# Replacement by replacement: an antibody Fv against methionine–tRNA ligase

The target is the tRNA-binding domain of methionine–tRNA ligase from Neisseria meningitidis serogroup A / serotype 4A.

Target (residues unprefixed): DFMKIDMRVAKVLNCEAVEGSTKLLKFDLDFGFEKRIIFSGIAASYPNPAELNGRMVIAVANFAPRKMAKFGVSEGMILSAATADGKLKLLDVDAGAQPGDKVG

Starting Fv (heavy chain H:, light chain L:, each numbered sequentially): VH: QVQLVQSGAEVKKPGASVKVSCKASGYTFTDYFMHWVRQAPGQGLEWMGYIDPENGDTKYHQNFKDRVTMTRDTSISTAYMELSRLRSDDTAVYYCARTESYDPTLSPFDYWGQGTTVTVSS VL: DIVMSQSPSSLSASVGDRVTITCKSSQSILDLEYALDLLAWYQQKPGKSPKLLIYWADFLESGVPDRFSGSGSGTDFTLTISSLQPEDFATYYCQQYYSGYTFGQGTKLEIK

Predicted starting complex, target first:
């Protein structure tokens, strides 16, 4: 059952705020084997989302796609940690890991 | 232009049944879940259930599951809600409302019908 | 069912006032998959069907004036009207769609 969740390293190709939302960020991610769009409501932690461009993140790759209203389809989940101050922070990936690497 | 047009007002006696229709236009009917929500006079909104018009699958709130039936006719883009064994406290305006069919749990009710008044009195 | 509690039940205000309505859920409605609060706000005028104003707690529906805004996370949410207009006198409902669909009891906004 642990193997039911397919977690991968992915590279942020672009991250931008969604107009009209103070929470929602749109991520263009490179999983190595394909590229995906994933939405996440972590804008409060990243007020300048372009600074995330080039960052390696951990994302779930095998969730069913979900329609995000008029914005299109979101194709996974980006992992974050809830900090003591109530913010959601992305997890770091060590040097040498590449897009598509499996996380265990 | 998305439009949901409901059938007209109904007056019923206790113990009867009512069937309300909701005709959809301006979009692909089978792409969006159809919900039913009611509002008693002077009261708030109460969700009753939904139907997936693609395959006819339904989910009903526990308060209605023994008395409500939701159906659809895809050839005329129409959803139906039937409530049986009516009581006086079923007097309400009944609305149809749609959500995105791909994942109805992430979507609000973006379009509503005009409402159908059902009055249950002896 | 997740209970949605609104405050106040009613309020009186004048055109041009800043108005705040709160909504509290009995449990968190934050969807951790997308880090989105699955909360909507609706406006309803007498004799009319509800109209969607805001979803995901803070995302303004197309065509809704920008004097409407939403905020909050987890269990505590706020609808704000920054400068009340004559057409804003209505009843406002919050609604969660995290687990099932439940509405707050409504807040009636009246002209002072």
């Amino acid at each position: 059952d642990f193997m039911k969740i397919d977690m991968r390293v992915a590279k942020v190709l672009n991250c931008e705020a969604v107009e009209g939302s103070t929470k929602l960020l749109k991520f263009d991610l490179d999983f190595g084997f394909e590229k995906r769009i994933i939405f996440s409501g972590i804008a409060a932690s990243y007020p300048n989302p372009a600074e995330l461009n080039g960052r390696m993140v951990i994302a779930v790759a095998n969730f069913a796609p979900r329609k995000m209203a008029k914005f299109g389809v979101s194709e996974g989940m980006i992992l974050s940690a809830a900090t003591a101050d109530g913010k959601l922070k992305l997890l770091d990936v060590d040097a040498g890991a590449q897009p598509g690497d499996k996380v265990g | 232009q998305v439009q949901l047009v409901q059938s007209g007002a109904e007056v019923k006696k206790p113990g009867a049944s009512v069937k309300v229709s909701c005709k959809a236009s301006g979009y692909t009917f089978t792409d969006y879940f159809m919900h039913w929500v009611r509002q008693a006079p002077g009261q708030g909104l109460e969700w009753m259930g939904y139907i997936d018009p693609e395959n006819g699958d339904t989910k009903y709130h526990q308060n209605f599951k023994d008395r409500v039936t939701m159906t659809r006719d895809t050839s005329i883009s129409t959803a139906y809600m039937e409530l049986s064994r009516l009581r006086s406290d079923d007097t309400a305006v009944y609305y149809c409302a749609r959500t995105e069919s791909y994942d109805p749990t992430l979507s609000p009710f973006d379009y509503w019908g005009q409402g159908t008044t059902v009055t249950v009195s002896s | 069912d997740i209970v949605m509690s609104q405050s106040p039940s009613s309020l009186s205000a004048s055109v041009g006032d800043r108005v705040t309505i709160t909504c509290k859920s009995s449990q968190s409605i934050l969807d951790l998959e997308y880090a989105l609060d699955l909360l909507a706000w609706y406006q309803q005028k007498p004799g009319k069907s509800p109209k969607l104003l805001i979803y995901w707690a803070d995302f303004l529906e197309s065509g809704v004036p920008d004097r409407f805004s939403g905020s909050g996370s987890g269990t505590d949410f706020t609808l704000t009207i920054s400068s009340l207009q004559p057409e804003d006198f209505a009843t406002y409902y919050c609604q969660q769609y995290y687990s099932g669909y439940t509405f707050g009891q409504g807040t009636k906004l009246e002209i002072k």

All structures and binding effects here, however plausible, are computed predictions and not measurements.

## 1. H:Y102F and H:L106M

With H:Y102F and H:L106M in CDR-H3, the target is predicted to be engaged about as well as by the starting design, our first template. Removing the hydroxyl of H:Tyr102 costs a hydrogen bond to the Pro65 backbone, but the ring stays against Lys67 and also meets Arg66. H:Met106 keeps the leucine's contact with Arg66 and extends to Met68. The gains may simply offset the loss, and neither replacement is kept.

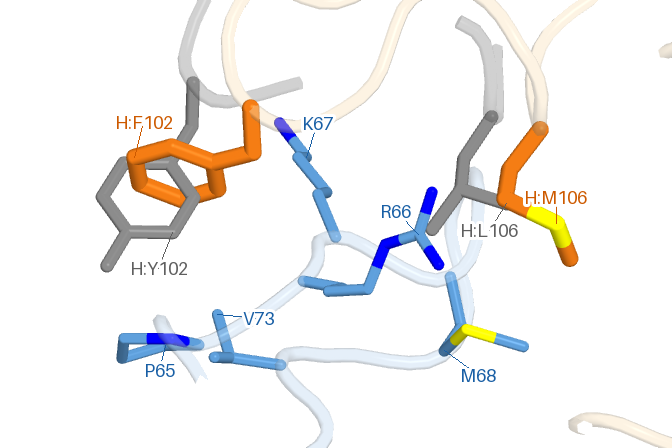
H:Y102F and H:L106M near Pro65, Arg66, Lys67 and Met68, with old side chains in gray, new ones in orange and target residues in blue. Throughout, dashed lines are the polar contacts of just the one model drawn; only those that persist from model to model count as bonds in the text.

## 2. L:D37Y and L:D58W

The predicted effect of L:D37Y with L:D58W is to weaken binding. In the template, L:Asp37 in CDR-L1 forms a salt bridge with Lys23, while L:Asp58 in CDR-L2 lies against that lysine and hydrogen-bonds to Thr22. Large aromatics plausibly suit this polar loop less than small acids do, but the mutant cannot be placed reliably enough to check. The template stays.

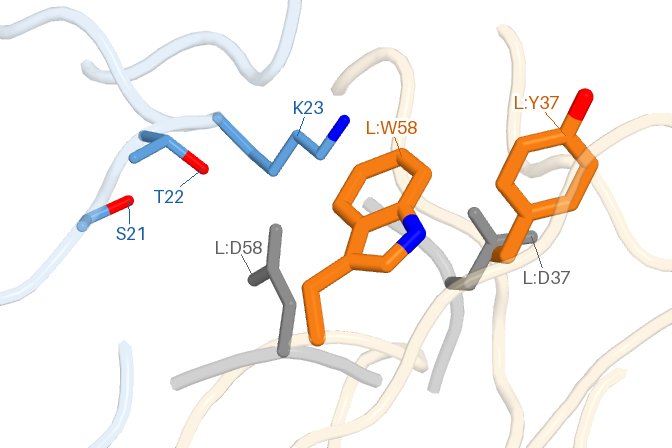
L:D37Y and L:D58W beside Ser21, Thr22 and Lys23.

## 3. L:Y34M

With L:Y34M in CDR-L1, the binder is expected to outperform the template. Methionine preserves the main-chain hydrogen bond with Gly41 and the packing against Arg66, Met68 and Ser74, and it also reaches Phe39. A flexible nonpolar chain seems to fit here better than a rigid ring, even though framework L:Tyr55 loses touch with Ala69. This mutant becomes the template.

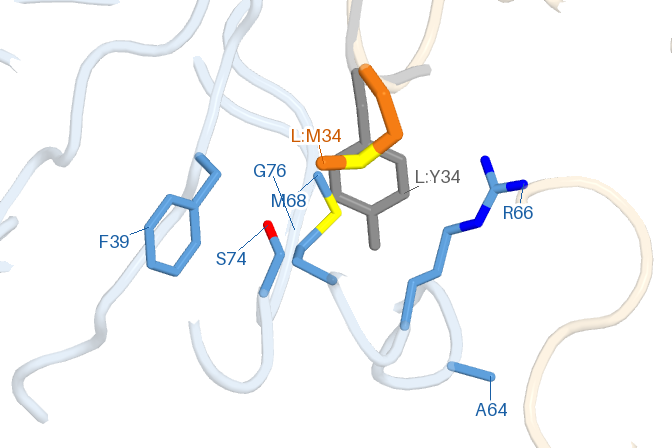
L:Y34M among Phe39, Arg66, Met68 and Ser74.

## 4. H:D103F

The H:D103F mutant is modelled as engaging the target less strongly than the template does. H:Asp103 in CDR-H3 pairs with the positive charge of Arg66, whereas phenylalanine finds no lasting partner. The hydrogen bond from H:Thr105 to Arg66 goes too, so the likely cost is polar support for that arginine. The aspartate stays.

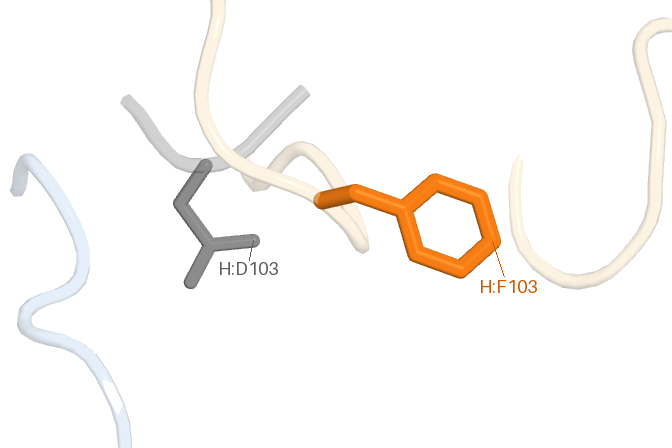
H:D103F, with the old binder laid onto the new pose and no target residue near enough to draw.

## 5. H:Y102N and L:F59N

In this model, H:Y102N and L:F59N appear to leave binding about where it is. H:Asn102 still touches Lys67 but gives up the tyrosine's contact with Arg66. In CDR-L2, L:Phe59 rests against Gly20, Ser21 and Phe71; asparagine keeps only Ser21 of these, hydrogen-bonding to it and to the Thr22 backbone. Some packing shifts elsewhere, and the exchange looks roughly even. Neither replacement is carried forward.

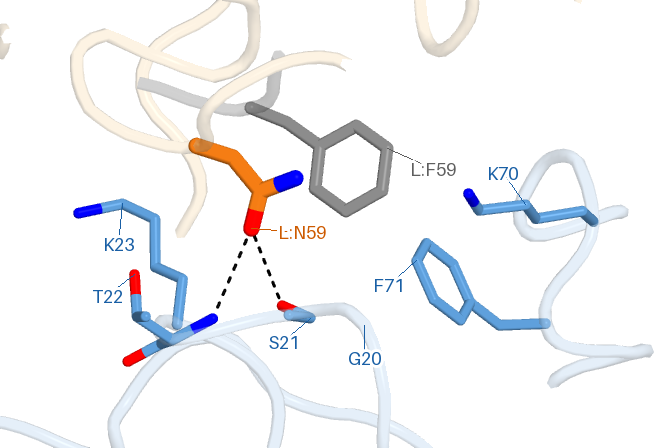
L:F59N near Gly20, Ser21, Thr22 and Phe71.

## 6. H:Y102N, L:L30F and L:E33Q

With H:Y102N, L:L30F and L:E33Q in place, the target is predicted to be engaged better than by the template. In CDR-L1, L:Phe30 reaches Leu88 on a target strand, where the leucine it replaces has no stable contact. L:Gln33 stays against Phe63 and Met77 and exchanges the glutamate's salt bridge to Arg66 for a hydrogen bond. H:Asn102 only grazes Arg66 and Lys67, against which the tyrosine packs, and L:Tyr55 regains Ala69.

The new hydrophobic contact is an attractive explanation, but nothing isolates it. All three replacements enter the template.

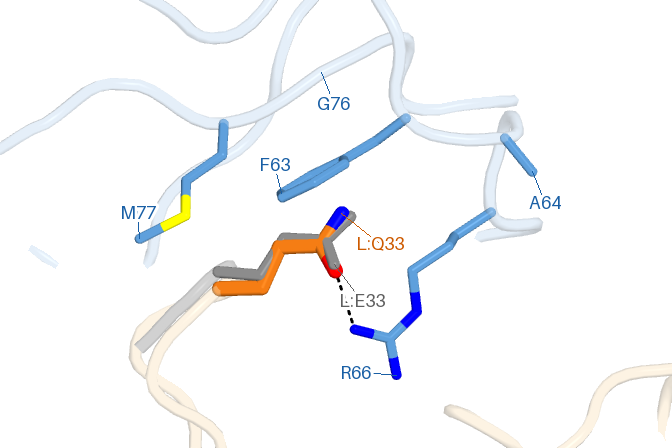
L:E33Q beside Phe63, Arg66 and Met77.

## 7. H:S101D and L:F59Q

What H:S101D and L:F59Q do to computed binding is strengthen it. H:Asp101 in CDR-H3 settles against Lys67, where serine has no consistent contact. L:Gln59 trades the ring's packing against Gly20 and Phe71 for hydrogen bonds to Ser21 and the backbones of Gly20 and Thr22. An amide suits such a loop because it can both donate and accept hydrogen bonds.

Charge pairs rearrange too: L:Asp58 takes over the Lys23 salt bridge from L:Asp37, and H:Glu100 lets go of Lys67. The credit cannot be divided, and both replacements are kept.

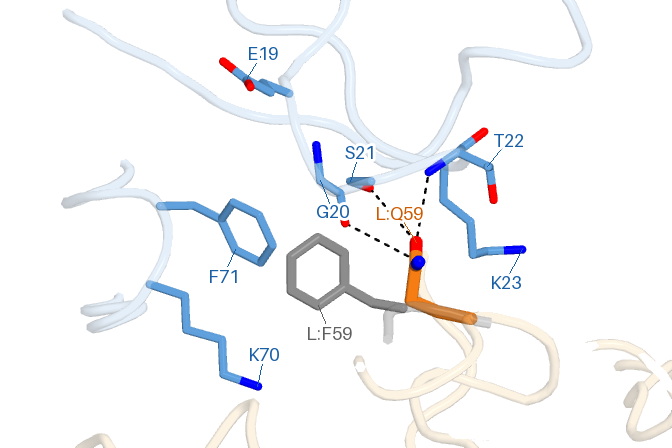
L:F59Q alongside Gly20, Ser21, Thr22 and Phe71.

## 8. H:T99S and H:L106G

With H:T99S and H:L106G in CDR-H3, the binder is predicted to outperform the template. Neither threonine nor serine at H:99 holds a target contact. H:Gly106 gives up the leucine's packing against Arg66 and Met68, and its backbone hydrogen-bonds to Arg66 instead. Lys67 gains a salt bridge from H:Asp101, packing from H:Glu100 and a hydrogen bond from the H:Asp31 backbone.

The smaller residues may let the loop settle better, outweighing losses that include the L:Asp31 salt bridge to Arg66 and the L:Met34 contact with Phe39. Both join the template.

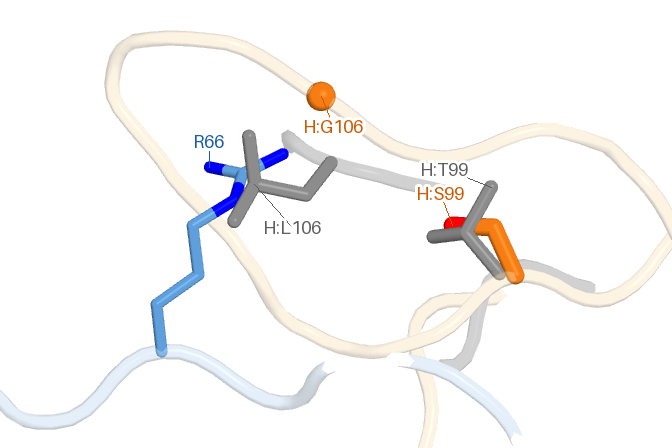
H:L106G and H:T99S with Arg66, the old binder laid onto the new pose.

## 9. H:S107D

The H:S107D mutant is expected to engage the target about as strongly as the template does. H:Ser107 in CDR-H3 only brushes Arg66, while aspartate forms a salt bridge with it. However, H:Glu100 loses its hydrogen bond to the Ala69 backbone. Another partner may add little for an arginine that is already well attended, and the serine stays.

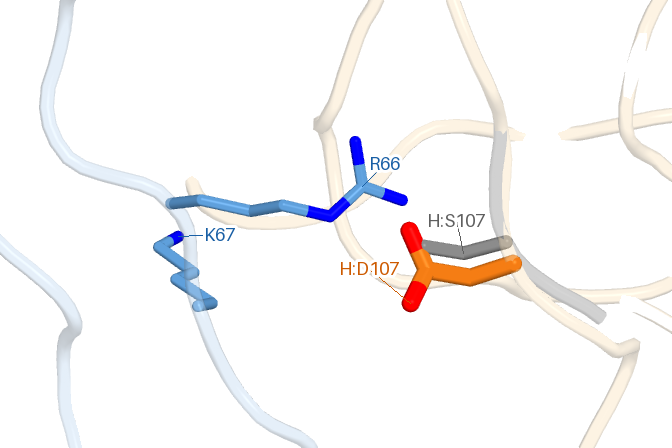
H:S107D near Arg66 and Lys67.

## 10. L:Q33L, L:L36V and L:D37W

In this model, the CDR-L1 replacements L:Q33L, L:L36V and L:D37W leave the binder far worse at binding the target. L:Leu33 retains Phe63 and Met77. L:Leu36 spans Lys23, Leu24 and Gly41, but the shorter valine reaches only Lys23. L:Trp37 makes no lasting contact, where aspartate lightly touches Lys23.

Lost packing and poorly accommodated bulk could both contribute, as could the loss of the H:Glu100 hydrogen bond to Ala69. The template is unchanged.

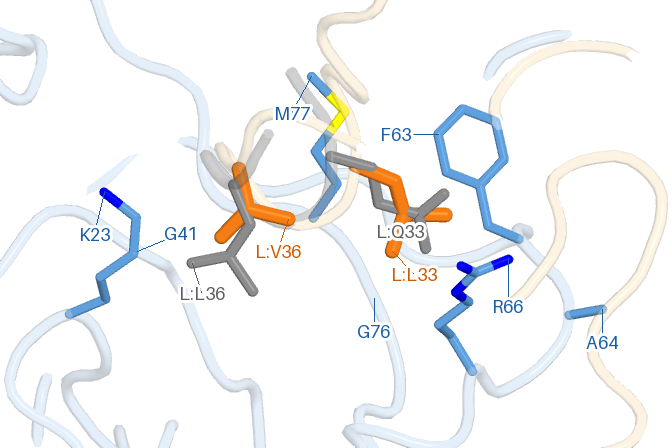
L:Q33L and L:L36V with Lys23, Gly41, Phe63 and Met77.

## 11. H:E100V and L:Q59M

With H:E100V and L:Q59M in place, predicted engagement is far worse than with the template. H:Glu100 lies along Lys67 and hydrogen-bonds to the Ala69 backbone, while valine merely skims Ala69. L:Met59 packs against Gly20, Ser21 and Phe71 but cannot reproduce the glutamine's hydrogen bond to Gly20.

H:Asp31 and H:Asp101 also lose their bonds to Lys67. Salt bridges from H:Asp103 and L:Asp31 to Arg66 appear, but apparently do not compensate. Both replacements are dropped.

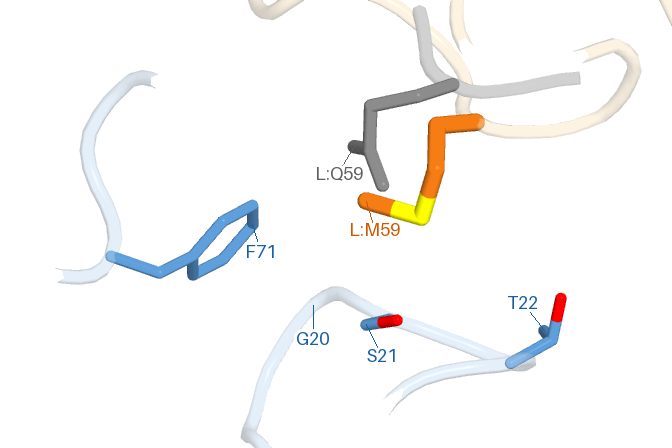
L:Q59M next to Gly20, Ser21, Thr22 and Phe71.

## 12. H:D31Y

The computed effect of H:D31Y is to leave binding essentially as it is. This CDR-H1 aspartate hydrogen-bonds to Lys67 through its backbone, and tyrosine makes only a glancing contact there. That suggests the bond is dispensable on its own. The template keeps H:Asp31.

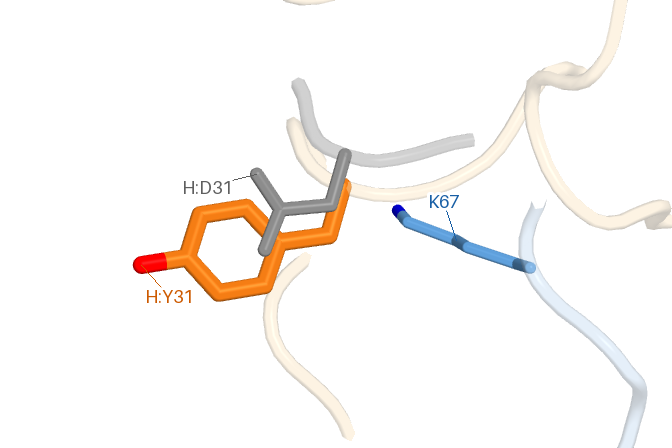
H:D31Y beside Lys67.

## 13. H:N102Y, L:F30Y and L:L32F

With H:N102Y, L:F30Y and L:L32F in place, the binder is predicted to fall far short of the template. In this template H:Asn102 packs against Arg66 and Lys67 and hydrogen-bonds to the Lys67 backbone. Tyrosine lies along Lys67, Met68 and Ala69 without that bond, and H:Glu100 loses its own bond to Ala69. L:Tyr30 hardly reaches Leu88, perhaps because its hydroxyl suits a nonpolar neighbour poorly. L:Phe32, like leucine, only grazes Met77.

The damage could come from either chain, and none of the three is kept.

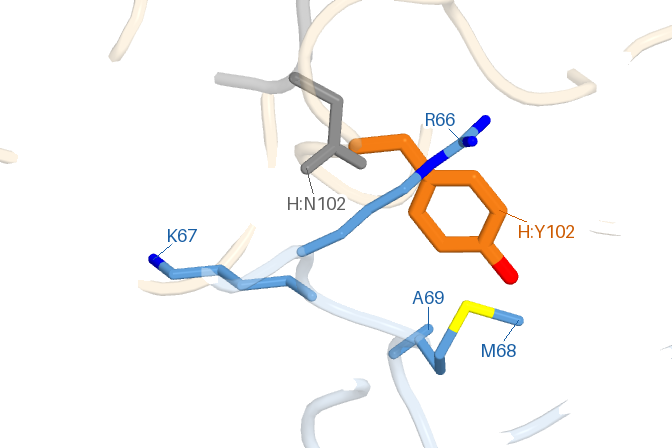
H:N102Y along Arg66, Lys67, Met68 and Ala69.

## 14. L:Q33N and L:L36W

The mutant carrying L:Q33N and L:L36W is modelled as engaging the target much less strongly than the template does. L:Asn33, a methylene shorter than glutamine, keeps Met77 but loses Phe63. L:Trp36 retains Lys23 and Leu24 and exchanges Gly41 for Met68. One side chain may be too short or the other too bulky, but their effects cannot be separated. The template stands.

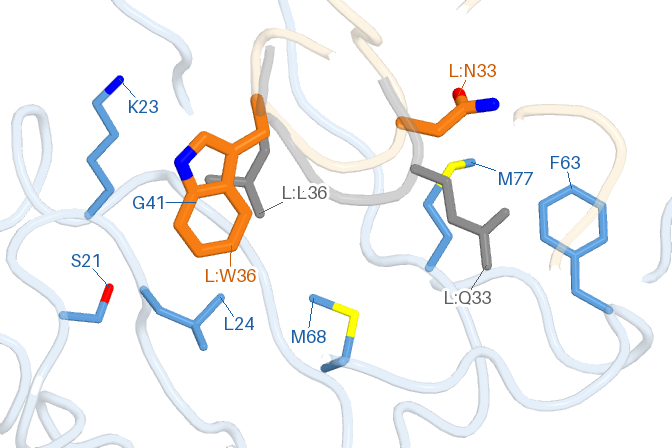
L:Q33N and L:L36W with Lys23, Leu24, Gly41, Phe63, Met68 and Met77.

## 15. H:N102D

In this model, H:N102D appears to leave the binder worse at binding the target. An acid beside Arg66 and Lys67 sounds favorable, yet aspartate scarcely touches Lys67 and loses the asparagine's packing and its hydrogen bond to the backbone. A likely reason is that a carboxylate cannot donate that bond.

H:Glu100 also loses its bond to Ala69. The salt bridges gained, from H:Glu100 to Lys67 and from L:Asp31 to Arg66, seem not to make up the difference. The asparagine stays.

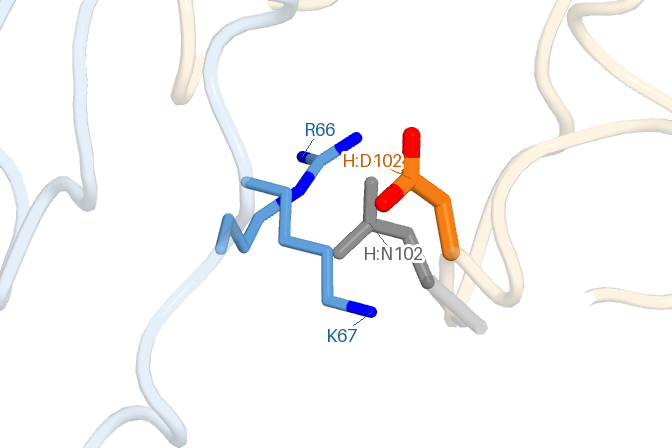
H:N102D beside Arg66 and Lys67.

## The best design and what the target wants

Mutant 8 is the best overall, and it is predicted to bind far better than the starting design. It carries H:T99S, H:S101D, H:Y102N, H:L106G, L:L30F, L:E33Q, L:Y34M and L:F59Q.

Its sequence: VH: QVQLVQSGAEVKKPGASVKVSCKASGYTFTDYFMHWVRQAPGQGLEWMGYIDPENGDTKYHQNFKDRVTMTRDTSISTAYMELSRLRSDDTAVYYCARSEDNDPTGSPFDYWGQGTTVTVSS VL: DIVMSQSPSSLSASVGDRVTITCKSSQSIFDLQMALDLLAWYQQKPGKSPKLLIYWADQLESGVPDRFSGSGSGTDFTLTISSLQPEDFATYYCQQYYSGYTFGQGTKLEIK

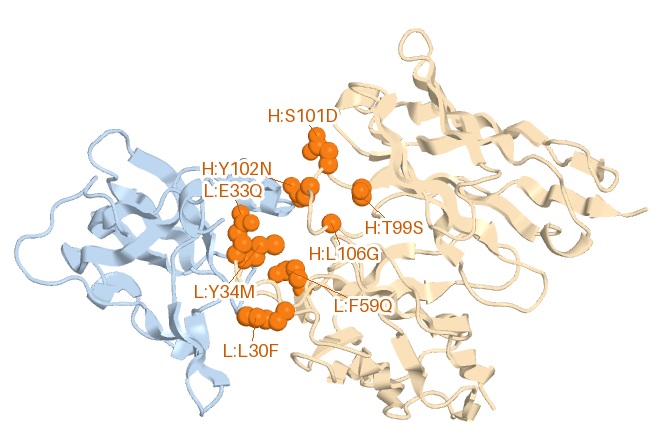
The whole final complex, with the target in pale blue, the binder in pale orange and side chains that differ from the start as orange spheres.

Along the target loop from Arg66 to Ala69, the predictions favor a polar CDR-H3. That means acids at H:100, H:101 and H:103, a neutral amide at H:102, and H:Thr105 and H:Gly106 hydrogen-bonding to Arg66. More negative charge is not automatically useful: aspartate brings no predicted gain at H:107 and does worse than asparagine at H:102.

In the light chain, they favor well-fitted packing: L:Met34 against Arg66 and Met68, L:Phe30 on Leu88, L:Gln33 across Phe63 and Met77, and L:Leu36 against Lys23, Leu24 and Gly41. L:Trp56, never varied, covers Leu24, Met68, Ala69 and Phe71. The loop from Gly20 to Lys23 is met by polar partners, L:Gln59 for its backbone and L:Asp58 for its lysine.

The predictions argue against phenylalanine at H:103, large aromatics at L:36, L:37 and L:58, shorter side chains at L:33 and L:36, and making H:100 and L:59 nonpolar together. Apart from H:103, those warnings come from combined replacements, as does every gain except L:Y34M, so they apply most safely to the combinations tried.